Designing an antibody against a TonB C-terminal domain

How does an antibody grip a surface where arginines and lysines lie close to acidic side chains, small nonpolar patches and exposed backbone? A charge that suits one neighbour may repel the next, and burying any charge means stripping away its water. This is the problem posed by our target, a TonB C-terminal domain-containing protein from Bdellovibrio bacteriovorus.

Target sequence: MDATEKATNRTLDQNQGAFKSCIQDAVKRSPGLDGRATLVWIQNEDGFVKNPRIREMNFKDPAFEDCIISKIKAMKFPPSAEDSRTKVSLELIVK

Starting antibody Fv: VH: EVQLQQSGAELVKPGASVKLSCTASGFTLTGYEVHWVKQRPEQGLEWIGRIYPSDGETKYDPKFQGKATITADTSSNSAYLQLSSLTSEDTAVYYCSREDDDLAIAYWGQGTLVTVSA VL: DIQMTQSPSSLSASLGGKVTITCKASQDINNFLAWYQHKPGKGPRLLIHYASTLQPGIPSRFSGSGSGRDYSFSISNLEPEDIATYYCLQEQYLETFGGGTKLEIK

Here is the predicted structure of the unmutated complex.
Amino acid sequence: MDATEKATNRTLDQNQGAFKSCIQDAVKRSPGLDGRATLVWIQNEDGFVKNPRIREMNFKDPAFEDCIISKIKAMKFPPSAEDSRTKVSLELIVK
Amino acid sequence: EVQLQQSGAELVKPGASVKLSCTASGFTLTGYEVHWVKQRPEQGLEWIGRIYPSDGETKYDPKFQGKATITADTSSNSAYLQLSSLTSEDTAVYYCSREDDDLAIAYWGQGTLVTVSA
Amino acid sequence: DIQMTQSPSSLSASLGGKVTITCKASQDINNFLAWYQHKPGKGPRLLIHYASTLQPGIPSRFSGSGSGRDYSFSISNLEPEDIATYYCLQEQYLETFGGGTKLEIK
Repeated sequence: MDATEKATNRTLDQNQGAFKSCIQDAVKRSPGLDGRATLVWIQNEDGFVKNPRIREMNFKDPAFEDCIISKIKAMKFPPSAEDSRTKVSLELIVK
Repeated sequence: EVQLQQSGAELVKPGASVKLSCTASGFTLTGYEVHWVKQRPEQGLEWIGRIYPSDGETKYDPKFQGKATITADTSSNSAYLQLSSLTSEDTAVYYCSREDDDLAIAYWGQGTLVTVSA
Repeated sequence: DIQMTQSPSSLSASLGGKVTITCKASQDINNFLAWYQHKPGKGPRLLIHYASTLQPGIPSRFSGSGSGRDYSFSISNLEPEDIATYYCLQEQYLETFGGGTKLEIK
């Protein structure tokens, strides 16, 4: 795991509460939900999130999608030392 | 039907510049990355660079820095590739492409042949 | 900085057979790897995204697998229309194509 990947994971861990509120609201809308969603985005060299998408989701909840996209867009990651943008993926467990 | 339509073939002299176009119909370029790819005769595919048309941000393979300039015009739903100081090494087919909602580079134009000849 | 080593550079196989093509990345690319088919006179065609996800409309005889630095692409039940050049593309970092594999069917 390279330094950029480690720094990204640290930032996500420090902000895990943001996704938890989206998850809690989804479970409230759909009691008994047991779902997964895969979030992908691009990090530019300055650590800003670009073009976030939910790549896979095994349940339907547009409000959850909007919530997750809003939260990841608000995150700022440490700058990258690499020449190129980095694509990042995160699997979220929703239950 | 969604389509990326590229401009027609170009026959140009060494030292000149050329600007190729890529126009989307049936879907928008706004909010999606657009890529340019080079294919020389008997050679493989080479990634040139990409643009995010909504803010104009570009990224290039280092070997094309200074050779290629990628721009976009959201009002015409078009992206452009300008090649400068043309040499015989620039003779190739050039493709544009757009990513889909899963960030896959899935939509491709038909290609534009550029021939650099004295 | 990512180098992609695609193997083999060419191969020949029989109709109905199976072929396997590999790509090795110079560092971990976390399944951000796509496979493309390219025929003369046409734009590249995306077959597989994210290492193993088959694109809509692509026959199930095409498949991809792998993780980390090592990825494989297979075509089973080869048909005449499979004559093409195949490329991997890594998308974790600055995009980089593999060198390509020319497939001929004898």

Every structure and every change in binding described here comes from a computer prediction, not a measurement. Antibody residues are marked heavy or light and numbered sequentially along each chain, without an antibody numbering scheme; all other residues are the target's. Each mutant is made from the running best and compared with it.

1. What happens when heavy L103E puts an acid into CDR-H3? Result: Computed binding goes down. The leucine rests against target V40 and R53; the glutamate keeps V40 and forms a salt bridge with R55. But the antibody shifts, breaking the bridges from heavy E57 to R85 and heavy K59 to E45, which may outweigh the gain.

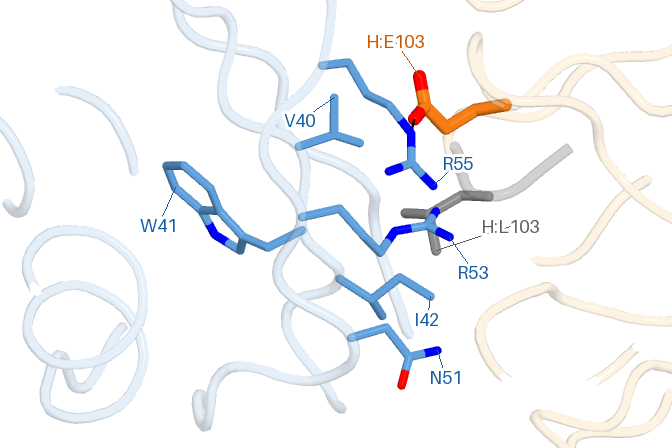
Heavy L103E, with the old side chain gray, the new one orange, and target residues including V40, R53 and R55 blue. Throughout, dashed lines are the polar contacts of just the one model drawn; the description keeps to bonds found in a majority of the models.

2. What about removing an acid from CDR-H2, with heavy E57S? Result: Predicted binding is greatly reduced. The glutamate pairs with target K50 and R85, whereas the mutant cannot be placed reliably on the target. A short, neutral serine presumably cannot hold these basic residues.

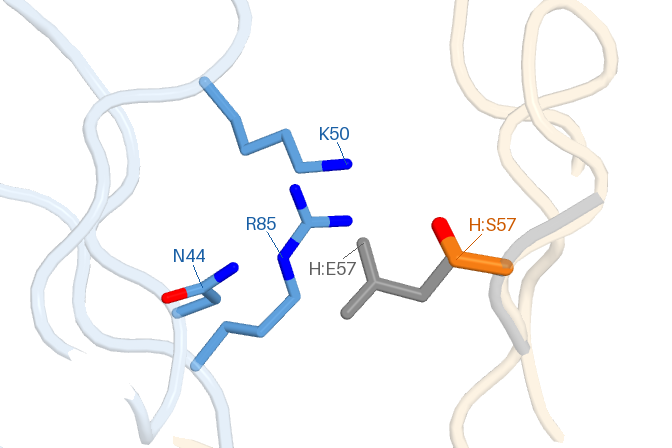
Heavy E57S laid onto the earlier pose, beside target N44, K50 and R85.

3. How does a similar mutation fare in CDR-H3, heavy D102S? Result: Computed binding goes up, and this mutant becomes the running best. The aspartate only grazes target I54 and R55. Serine settles against R55, and light F32 gains contact with V40. An acid that forms no salt bridge may cost more to dehydrate than it returns.

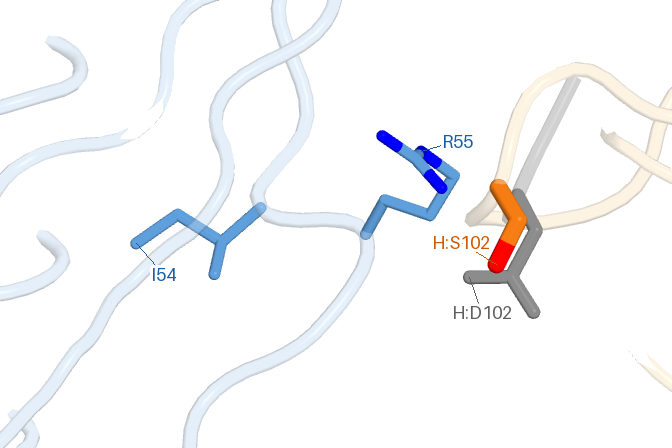
Heavy D102S beside target I54 and R55.

4. Suppose we combine heavy Y52H in CDR-H2 with light H49W in the framework? Result: Computed binding goes down sharply. Heavy Y52 lies against target N51, and light H49 just brushes R55. The mutant has no dependable pose, so we cannot tell whether the smaller ring, the larger ring or both are responsible.

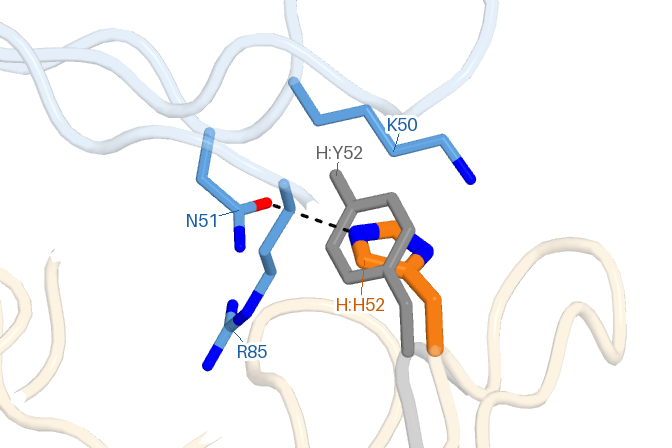
Heavy Y52H with target K50, N51 and R85.

5. What follows from heavy R50M in CDR-H2 together with light Q92K in CDR-L3? Result: Predicted binding is improved, and both mutations join the running best. Heavy R50 presses a positive charge against target R85; methionine makes no lasting contact, plausibly relieving repulsion. Light K92 keeps the backbone pairing with K87 and adds hydrogen bonding to that residue's backbone. Neither mutation is tested alone, so the credit cannot be divided.

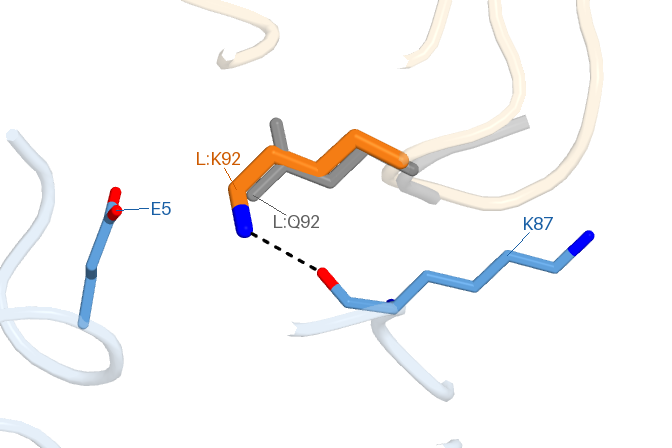
Light Q92K with target E5 and K87.

6. Does the kind of positive charge matter, as in light K92R? Result: Predicted binding is much reduced. Arginine forms salt bridges with target D2 and E5, but its backbone now pairs with R85 instead of K87. The original backbone alignment appears to be worth more than the new charge pairs.

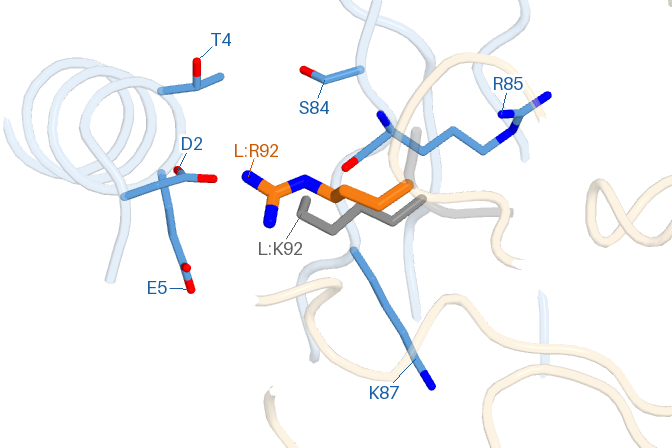
Light K92R with target D2, E5, R85 and K87.

7. How does the interface respond to heavy K59Y in CDR-H2? Result: Computed binding goes down a long way. The lysine bridges to target E45 and touches S84. Tyrosine instead meets I42 in a shifted pose, and the backbone hydrogen bond from heavy G31 moves from R53 to R55. The lysine probably helps position the antibody.

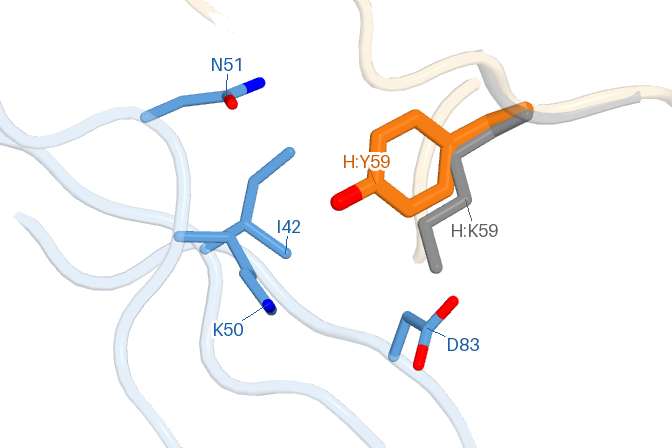
Heavy K59Y near target I42, K50, N51 and D83, with the old binder laid onto the new pose.

8. What do light F32W in CDR-L1 and light K92Y do together? Result: Predicted binding is strongly reduced. Light F32 covers target V40, K87, V88 and S89, while light K92 holds the K87 backbone. The mutant docks differently, with tryptophan against N51 and R53 and tyrosine against R53 and I54. The added bulk may not fit the original site, though either mutation could be the cause.

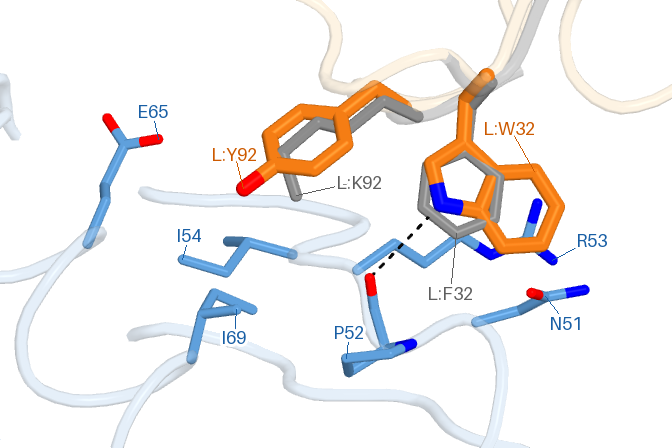
Light F32W and K92Y near target N51, P52, R53 and I54, with the old binder laid onto the new pose.

9. What comes of an acid in CDR-L3, light L94D? Result: Predicted binding is essentially unchanged, and the leucine stays. Simple contact with target R85 becomes a salt bridge and backbone hydrogen bonding. However, the aspartate also approaches E45, and heavy E33 loses contact with I42, so gains and costs may cancel.

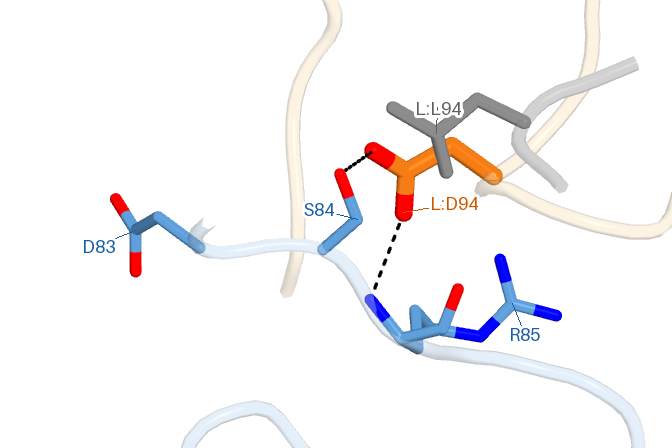
Light L94D beside target D83, S84 and R85.

10. How does heavy L103E behave in the present running best? Result: Computed binding again goes down. Leucine now touches target V40, W41, I42 and R53. Glutamate gives these up for a salt bridge with R55, while keeping the backbone hydrogen bond to K87. A charge seems poorly suited to this partly nonpolar spot.

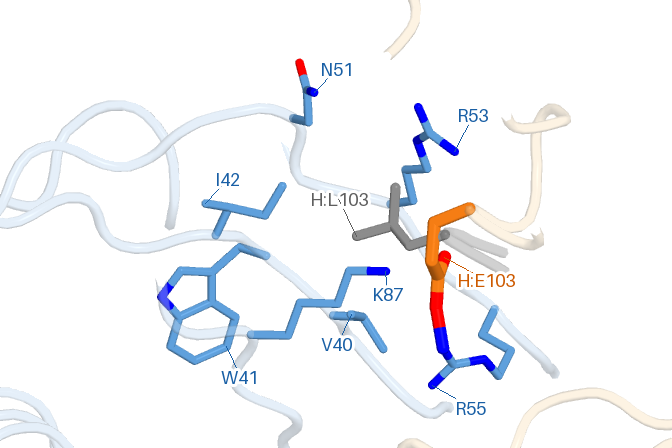
Heavy L103E with target V40, W41, I42, R53, R55 and K87.

11. And what of heavy Y32D, in CDR-H1? Result: There is a large reduction in predicted binding. The tyrosine lies against target R53, but aspartate scarcely reaches R55. The pose shifts and heavy G31 loses its hydrogen bond to R53. Nearby arginines apparently do not guarantee an acid a partner.

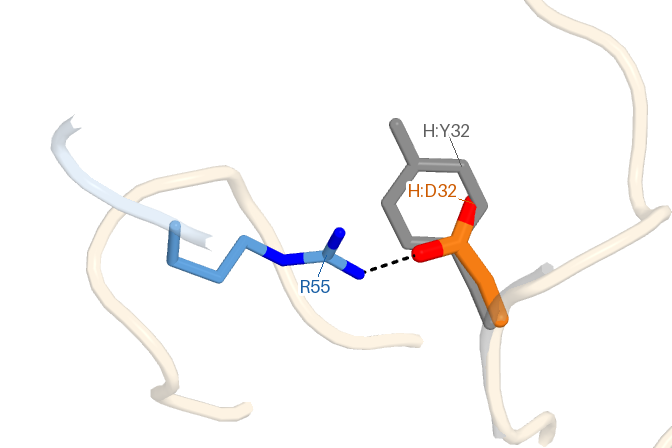
Heavy Y32D near target R55, with the old binder laid onto the new pose.

12. What does a ring do in CDR-L1, with light N30Y? Result: Computed binding goes up, making this the running best. Asparagine hydrogen-bonds to E5 on a target helix, whereas tyrosine leans against it. The broader surface may help, but contacts with R53, R55 and S89 are lost elsewhere, so the explanation is incomplete.

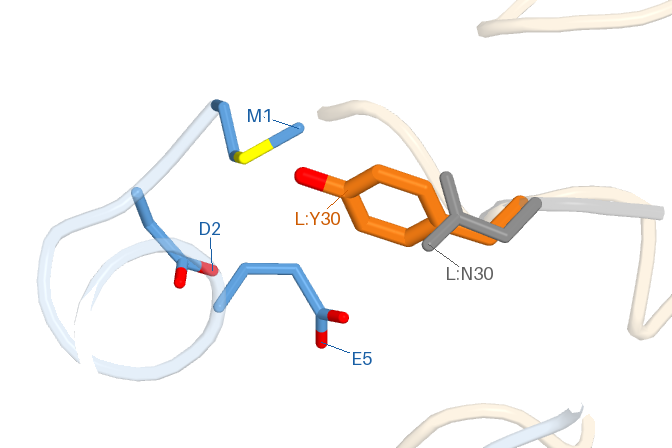
Light N30Y with target M1, D2 and E5.

13. What if light Y93W enlarges a ring in CDR-L3? Result: Predicted binding is severely reduced. The tyrosine hydrogen-bonds to target D2 and nestles against D83 and T86; with tryptophan, no trustworthy arrangement emerges. The missing hydroxyl, the extra bulk or both could explain this.

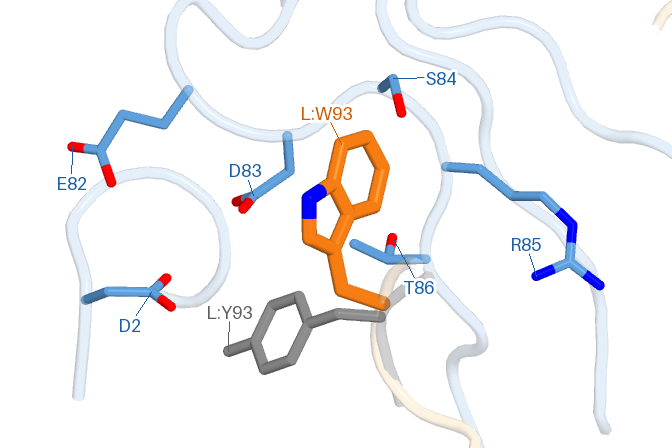
Light Y93W laid onto the earlier pose, near target D2, D83 and T86.

14. How does the same exchange play out in CDR-L2, as light Y50W? Result: Computed binding stays about level, and the tyrosine is retained. Either ring lies against target R55 and S89, suggesting that this position has room for more bulk but gains little from it.

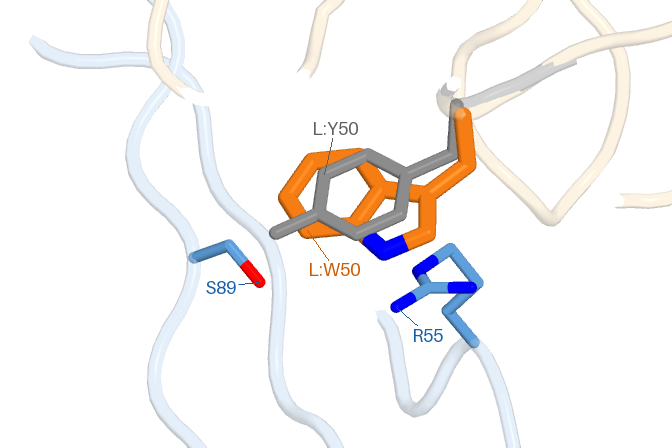
Light Y50W beside target R55 and S89.

15. What happens when heavy Y52H is paired with light Y50K? Result: Computed binding goes down steeply. Histidine touches target K50 where heavy Y52 touches N51. The lysine hydrogen-bonds to S89 but replaces a ring with positive charge beside R55. Repulsion is plausible, yet heavy Y52H also appears in mutant 4, and neither mutation is isolated.

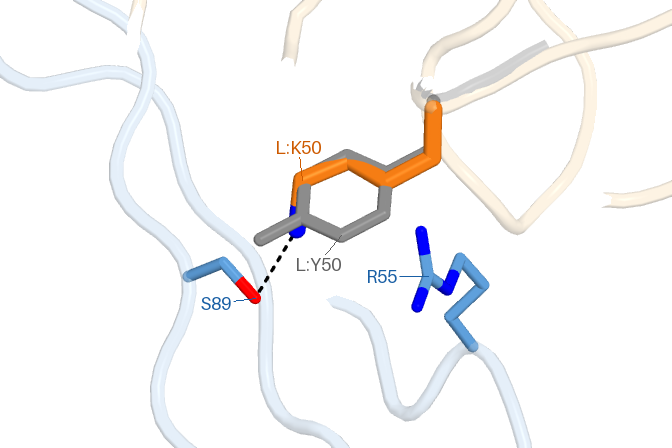
Light Y50K beside target R55 and S89.

16. What does a small polar side chain do in CDR-H3, with heavy L103S? Result: Predicted binding is roughly unchanged, so the running best keeps leucine. Serine loses contact with target V40, W41, I42 and R53, but keeps the backbone hydrogen bond to K87 and also bonds to it through its side chain. This suggests that glutamate's trouble here is its charge more than the loss of leucine.

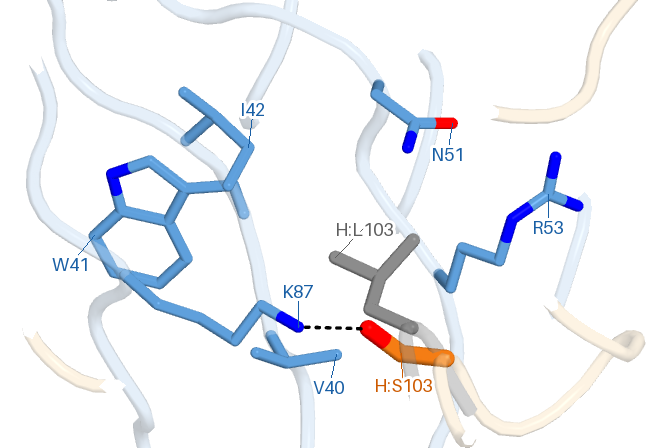
Heavy L103S with target V40, W41, I42, R53 and K87.

The best design overall is mutant 12, which carries heavy R50M, heavy D102S, light N30Y and light Q92K. Its predicted binding is greatly improved over the start, and its interface is modelled with confidence.

Final design: VH: EVQLQQSGAELVKPGASVKLSCTASGFTLTGYEVHWVKQRPEQGLEWIGMIYPSDGETKYDPKFQGKATITADTSSNSAYLQLSSLTSEDTAVYYCSREDDSLAIAYWGQGTLVTVSA VL: DIQMTQSPSSLSASLGGKVTITCKASQDIYNFLAWYQHKPGKGPRLLIHYASTLQPGIPSRFSGSGSGRDYSFSISNLEPEDIATYYCLQEKYLETFGGGTKLEIK

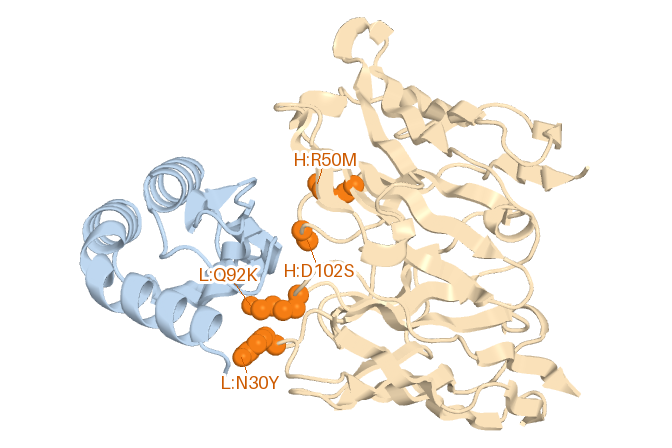
The final complex, with the target pale blue, the binder pale orange and side chains that differ from the start as orange spheres.

So what does this target want? The predictions favor charges with well-placed partners, notably heavy E57 facing target K50 and heavy K59 facing E45. Other acids form salt bridges but are untested: heavy D55 with K50, heavy E33 and light E95 with R85, heavy E99 and heavy D101 with R53, and light E91 with K87.

They also favor tyrosine at light 30 and light 93, near the target's acidic N-terminus, and a residue at light 92, here lysine, that preserves backbone pairing with K87. Light F32 and heavy Y52 are worth keeping, although each is changed only in paired mutations. Light 50 accepts tyrosine or tryptophan, heavy 103 accepts leucine or serine, and heavy 102 prefers serine to aspartate.

The predictions argue against acids at heavy 32, 102 and 103, tyrosine at heavy 59, arginine at light 92 and tryptophan at light 93. Less certainly, they discourage positive charge beside target R55 or R85. On this surface, a new salt bridge is not expected to help when it displaces contacts that already position the antibody.